# An antibody Fv against a Blastocystis HIT domain protein

The binder covered two neighbouring parts of a HIT domain-containing protein from Blastocystis sp. subtype 1. VH lay mostly over a short strand and its flanking loops, while VL met the end of a helix and the loop beyond it.

Target sequence: MMHPGCAVRAMATGESTLFEKIANKSIPSKLLFEDDVCCAFYDVHPCAPVHFLVVPKKCENLTQLRYMRDDQEALVGHLMHVASKLAIREGLGDGYRIVVNDGKDALQSVFHLHIHVIGGKKCGWPPI

Starting Fv: VH: EVQLVESGGGLVKPGGSLRLSCAASGYTISSYEIHWVRQAPGKGLEWIGYILPSSGNTHYNEKFKTRFTISVDKAKNSAYLQMNSLRAEDTAVYYCTRYDSVSFWLSYWGQGTLVTVSS VL: DIQMTQSPSSLSASVGDRVTITCRASEDIYGGLAWYQQKPGKVPKLLIYDADNLQTGVPSRFSGTGSGTDYTLTISSLQPEDVATYFCQQDTKRTYTFGQGTKLEIK

Modelled complex:
């Protein structure tokens, strides 16, 4: 039985390559959303009925949330705004959970900032 | 300046087909969703569908899903609405629209192109 | 599908009047609602987004309120240039349904 909670399993180096390829269109994909600076797409191993990622198109050293520069605050705020708008578009108006994994104990395996949006069922508490 | 210009409207007989064009300027079309909306004479607005041009991902109002297809040609910075099996009730002004980055709603509208379906 | 019902279908009011137009969704749309104005012979124009945010360049006499299934557009003091048809639109569940419109005329 998969343990779907807040821990999202990911392929190590392959998923980083996948996110960059999705963002730069090297791999054909069905995007959920796109604008000048970001895109969104469904997780290939969803842990809930709705599970998608919001990512910046360019990494620009934003491999983990901890490395955000002051000049990237507007970008990260925008990613959160997009996540909230897409959650409504996806029918998650009754609630959703947002997860950003940073580092080894969070099981981060793709070093390109990505925001998980997870919903479509009642979430558990505590979160892990 | 973001501009959208529709073309390709005209008179067509019932059962016929027509392809509408939406030429975008002032931005790269692949960056944002393009929606199609129509308005029958003297009637309200009716949402048809949208495309994410970079991926080709589309979403349609179920009413049109079997007869209308939205597509994009990124090289021409243009989107298209292919309409098949046209009926008299498809007579309308057809708009292409794009949302803006602040509101995430439809702020950019073309002037529309009239399609008349008549014997 | 989410259906949007506007009330009234048409109305006539005098310059200076307070005008309200309502939009009711068939289910909760969580504030995902916009109002558009279409003046005669013109293309639609976004007025209010996400229920209560005024679009840039729209006069402050326009305002929006609402939550859940019930939303209202208000014109605090009607002006002659406000003659138009007004539409609501929702954006939840990947549907983008418009209301049927409310035609506003000046006496």

Numbering is sequential along each chain, with no antibody scheme, and binder residues are marked VH or VL. All structures and outcomes here were computed predictions, judged at the interface, and none was measured. Each trial was made on, and compared with, the best design so far, called the reference.

## The VH loops around the strand

Trial 1 was VH Tyr32Phe, in CDR-H1, where the tyrosine lay against target Asp35 and Asp36 and hydrogen-bonded to Asp36. In a word, the prediction was worse, and by a wide margin. The phenylalanine still touched both aspartates but had no hydroxyl to offer, which probably left a carboxylate covered and short of a partner.

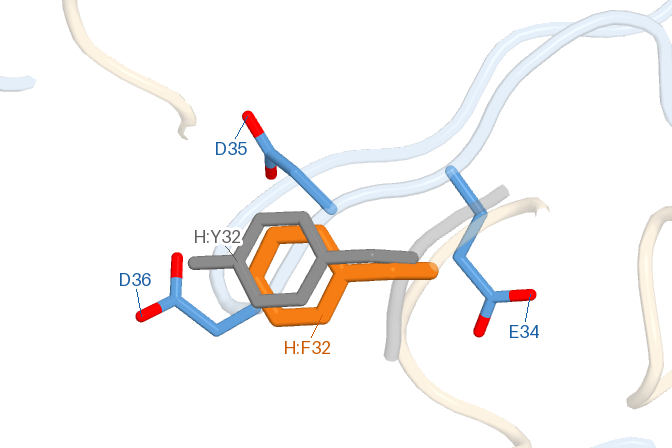
VH Tyr32Phe beside target Glu34, Asp35 and Asp36, with the old side chain gray, the new one orange and the target blue. Throughout, dashed lines are the polar contacts of just the one model drawn; some don't hold up in repeat predictions, and the text doesn't count them.

Trial 2 was VH Tyr99Phe, in CDR-H3, where the ring rested on target Phe33. Once this edit was made, the predicted interaction was strengthened, and the design became the reference. The ring contact remained, and nearby VH Ser101 gained a hydrogen bond to target Asp35. Unlike the previous hydroxyl, this one had no bond to the target, so removing it may have spared the cost of burying a polar group.

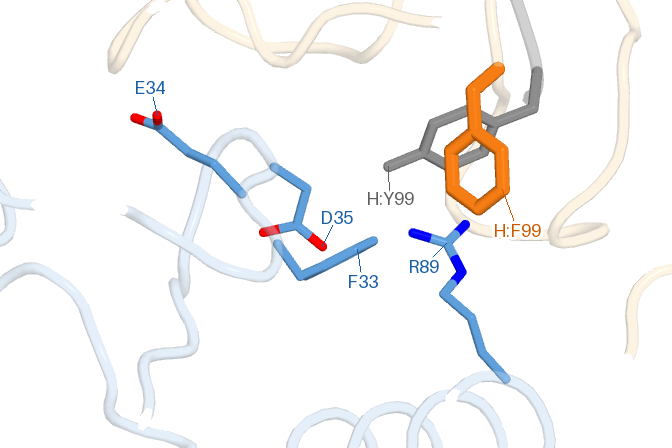
VH Tyr99Phe with target Phe33, Glu34, Asp35 and Arg89.

Trial 3 was VH Asn57Asp + VH Phe104Trp. The asparagine, in CDR-H2, bonded to the target's Leu31 backbone, and the phenylalanine, in CDR-H3, touched target Phe33, Val82 and Lys85. According to the model, the pair increased binding, and both edits were carried forward. The aspartate kept the backbone bond and added a salt bridge to target Lys30, while the larger indole also reached target Leu86 and Arg89. Either could have helped.

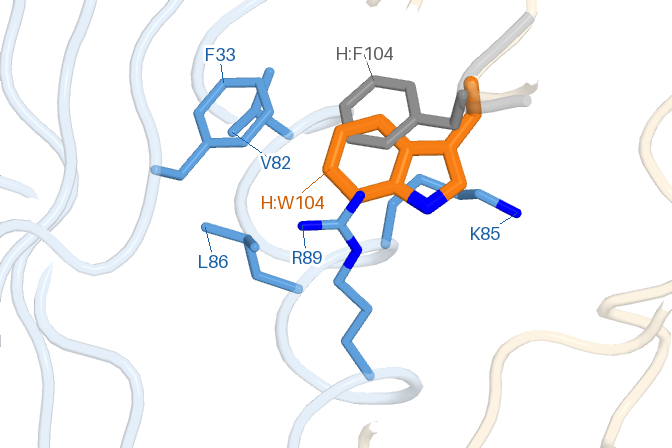
VH Phe104Trp among target Phe33, Val82, Lys85, Leu86 and Arg89.

## The helix face

Trial 4 was VL Gly32Ser, at a CDR-L1 position with no steady target contact. With this edit, binding was predicted to be better, and the serine joined the reference. Its hydroxyl bonded to target Lys85, already paired with VL Asp50. That extra partner for the lysine plausibly outweighed the hydrogen bonds lost from VL Thr92 and VL Tyr96.

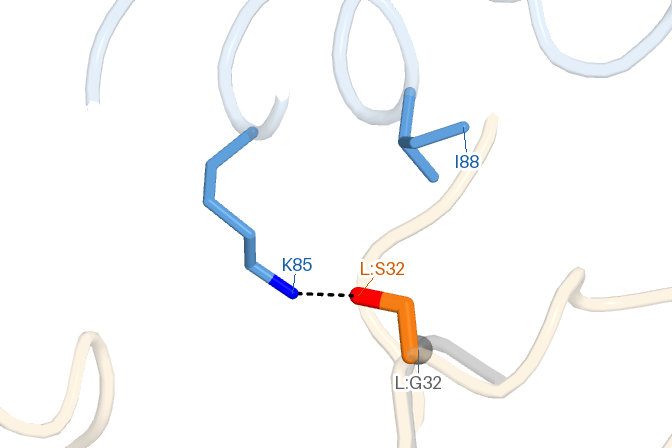
VL Gly32Ser with target Lys85 and Ile88.

Trial 5 was VH Trp104Leu + VL Ser32Thr, replacing the indole between strand and helix and the serine bonded to target Lys85. Bearing these edits, the Fv was predicted to bind far less strongly. The leucine touched target His81, Val82 and Lys85 but missed Phe33, Leu86 and Arg89. The threonine leaned on target Ile88 and made no bond to Lys85. An underfilled space and a lost hydrogen bond were both plausible causes.

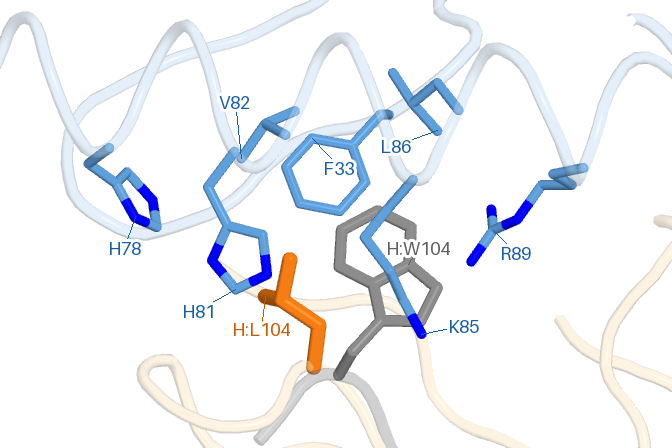
VH Trp104Leu with target Phe33, His78, His81, Val82, Lys85, Leu86 and Arg89.

Trial 6 was VL Thr92Ile + VL Arg94Lys, both in CDR-L3. The threonine touched target Ile88, while the arginine made a backbone-to-backbone bond with target Arg89 and a salt bridge to Glu90. My one-word summary of the prediction would be worse. The isoleucine still met Ile88, but VL Tyr30 lost its contact there, perhaps crowded out. The lysine bonded to target Tyr42 and kept neither of the arginine's links. This trial alone could not divide the blame.

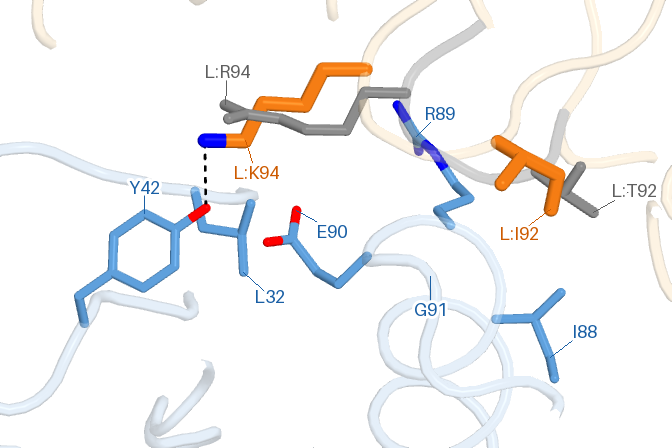
VL Thr92Ile + VL Arg94Lys near target Tyr42, Ile88, Arg89 and Glu90.

Trial 7 was VL Asp91Asn. This CDR-L3 aspartate had paired with target Lys85 at the start, but in the reference it only grazed Ile88 and Arg89. With the amide in place, the modelled interaction was undermined. The asparagine just brushed Arg89, and several distant VH contacts rearranged. Direct contacts explained little, though a negative charge near Lys85 and Arg89 may have helped at a distance.

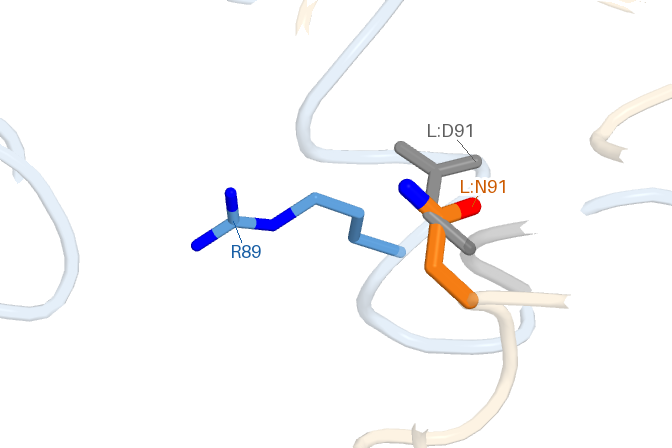
VL Asp91Asn beside target Arg89.

## CDR-H2 and CDR-L3

Trial 8 was VH Asp57Glu, lengthening the side chain that bonded to target Lys30 and the Leu31 backbone. According to the model, binding was essentially unaffected, so the reference stayed. The glutamate still touched Lys30 but lost both polar links. Those links were apparently not decisive, or small gains in VL packing offset them.

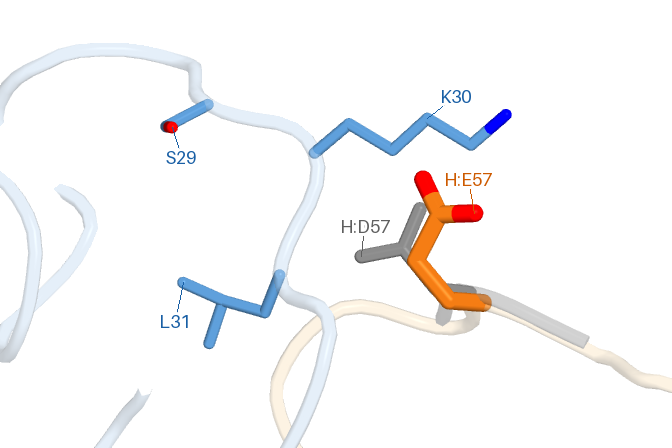
VH Asp57Glu with target Ser29, Lys30 and Leu31.

Trial 9 was VL Thr92Ser, removing a methyl from the residue against target Ile88. Binding was expected to be comparable, and the threonine was retained. The serine hardly reached the helix, but VL Ser32 picked up contact with Ile88, possibly making up the difference.

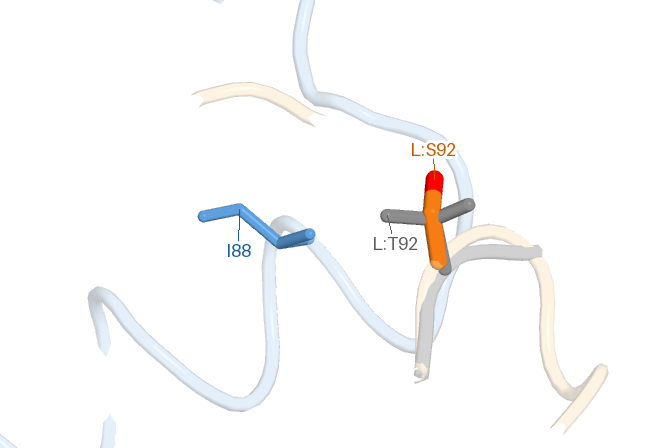
VL Thr92Ser beside target Ile88.

Trial 10 was VH Ser54Tyr + VL Thr92Val. The serine, in CDR-H2, hydrogen-bonded to target Lys25, and the threonine touched Ile88. Carrying both edits, the Fv was predicted to bind much less strongly. The tyrosine gave up Lys25, spread over target Leu31, Phe33 and Glu34, and bonded to the Glu34 backbone. The valine kept Ile88. Meanwhile VH Ser31 and VH Tyr32 lost their packing on the target's aspartates. The bulky ring may have displaced CDR-H1, although the hydroxyl missing from VL position 92 could also have mattered.

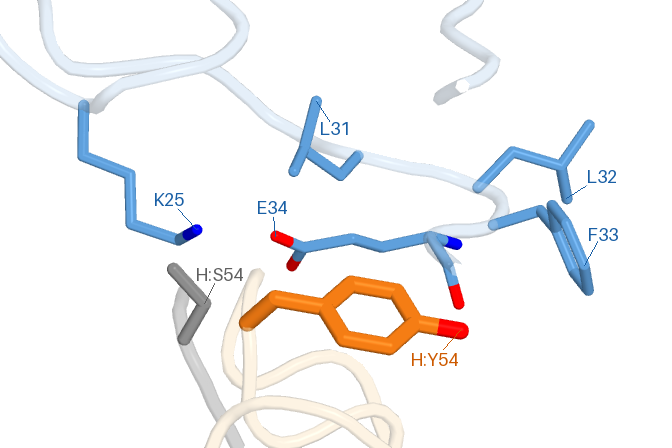
VH Ser54Tyr with target Lys25, Leu31, Leu32, Phe33 and Glu34.

## The charged patches facing CDR-H1 and CDR-L3

Trial 11 was VH Ser31Gly + VH Glu33Leu. The serine touched target Asp36, and the glutamate formed a salt bridge with target Arg89. The word for this prediction was worse, drastically so. The glycine only skimmed target Glu34, the leucine found no steady contact, and three other VH hydrogen bonds disappeared. I suspected the loss of the arginine's counter-charge most, but the glycine might also have loosened the loop.

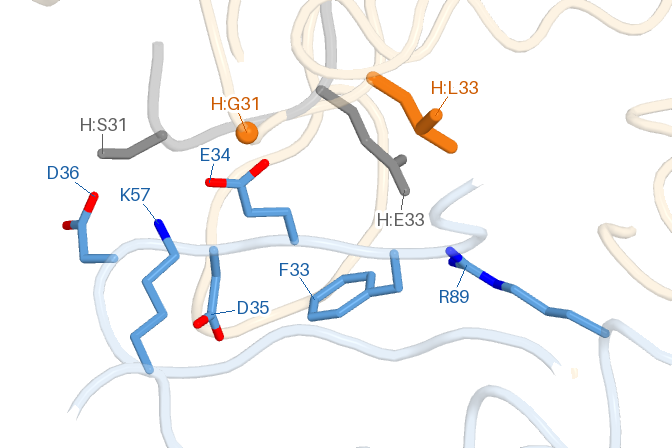
VH Ser31Gly + VH Glu33Leu near target Glu34, Asp35, Asp36 and Arg89.

Trial 12 was VH Ser31Phe + VL Arg94Asn, changing the serine against target Asp36 and the arginine linked to Arg89 and Glu90. Once both were made, the computed interaction was weakened. The phenylalanine lay on Asp36, while VH Tyr32 lost its hold on that residue, echoing trial 1. The asparagine kept the backbone bond but reduced the Glu90 salt bridge to a hydrogen bond. Either change could have been costly.

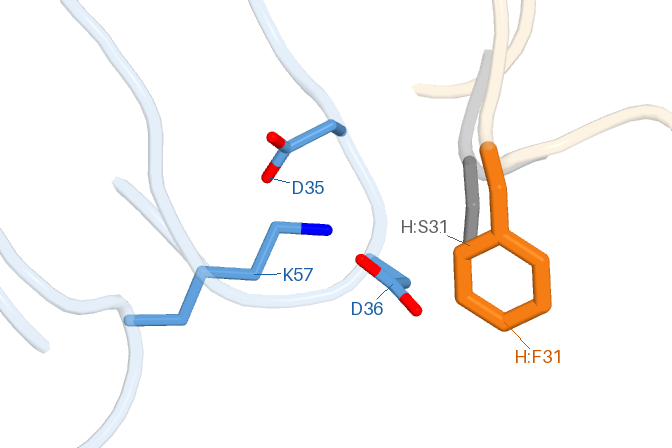
VH Ser31Phe with target Asp35, Asp36 and Lys57.

Trial 13 was VH Ser31His + VH Ser101Ala, at the serines touching target Asp36 and bonding to target Asp35, respectively. The model had this pair decreasing binding sharply. The histidine bonded to Asp36, but the alanine made no steady contact, VH Tyr32 slipped off Asp35, and VL Ser32 lost its bond to Lys85. Leaving Asp35 without partners was a plausible cause, as was the extra bulk at VH position 31.

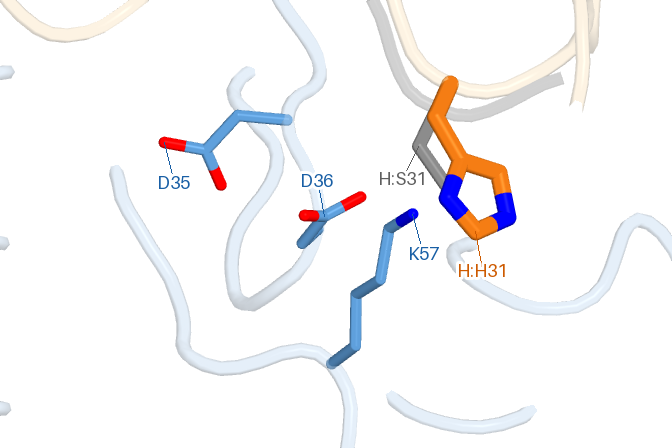
VH Ser31His with target Asp35, Asp36 and Lys57.

Trial 14 was VL Arg94Lys alone, again at the residue linked to target Arg89 and Glu90. Predicted binding was comparable, and the reference stood. This time the lysine kept the backbone bond and salt bridge while also reaching target Tyr42. Either positive side chain seemed to serve, which pointed to VL Thr92Ile, alone or in combination, as the trouble in trial 6.

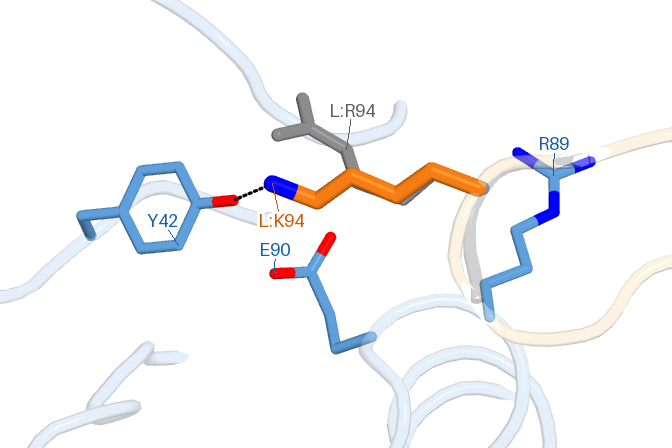
VL Arg94Lys with target Tyr42, Arg89 and Glu90.

## The whole interface

The best design came from trial 4 and carried VH Asn57Asp + VH Tyr99Phe + VH Phe104Trp + VL Gly32Ser. It was predicted to bind far better than the start, with a confidently modelled interface.

Final Fv: VH: EVQLVESGGGLVKPGGSLRLSCAASGYTISSYEIHWVRQAPGKGLEWIGYILPSSGDTHYNEKFKTRFTISVDKAKNSAYLQMNSLRAEDTAVYYCTRFDSVSWWLSYWGQGTLVTVSS VL: DIQMTQSPSSLSASVGDRVTITCRASEDIYGSLAWYQQKPGKVPKLLIYDADNLQTGVPSRFSGTGSGTDYTLTISSLQPEDVATYFCQQDTKRTYTFGQGTKLEIK

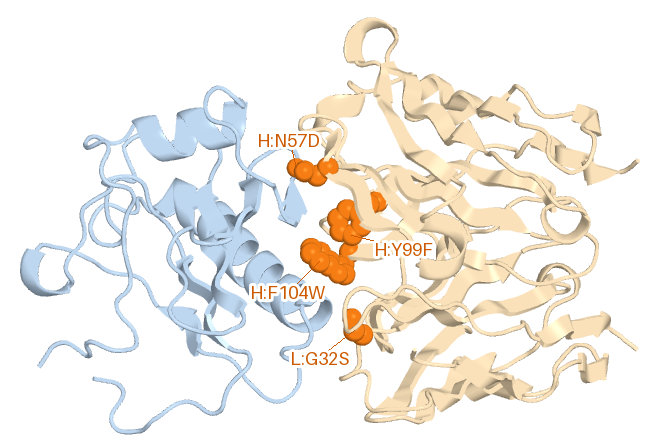
The final complex, with the target pale blue, the binder pale orange and the side chains that differ from the start as orange spheres.

The predictions favored an aromatic centre, with phenylalanine at VH 99 against target Phe33 and tryptophan at VH 104 spanning strand and helix. Around it, they favored polar partners for the target's charges: VH Tyr32 for Asp36, VH Ser101 for Asp35, VH Glu33 for Arg89, VL Ser32 and VL Asp50 for Lys85, and arginine or lysine at VL 94 for Glu90. Aspartate was preferred to asparagine at VL 91, while VH 57 accepted either acid and VL 92 either serine or threonine.

The clearest thing to avoid was removing the VH Tyr32 hydroxyl. Bulk at VH 31 or 54, leucine at VH 33 or 104, and hydrophobic residues at VL 92 also looked unfavorable, though these were only tested in paired edits.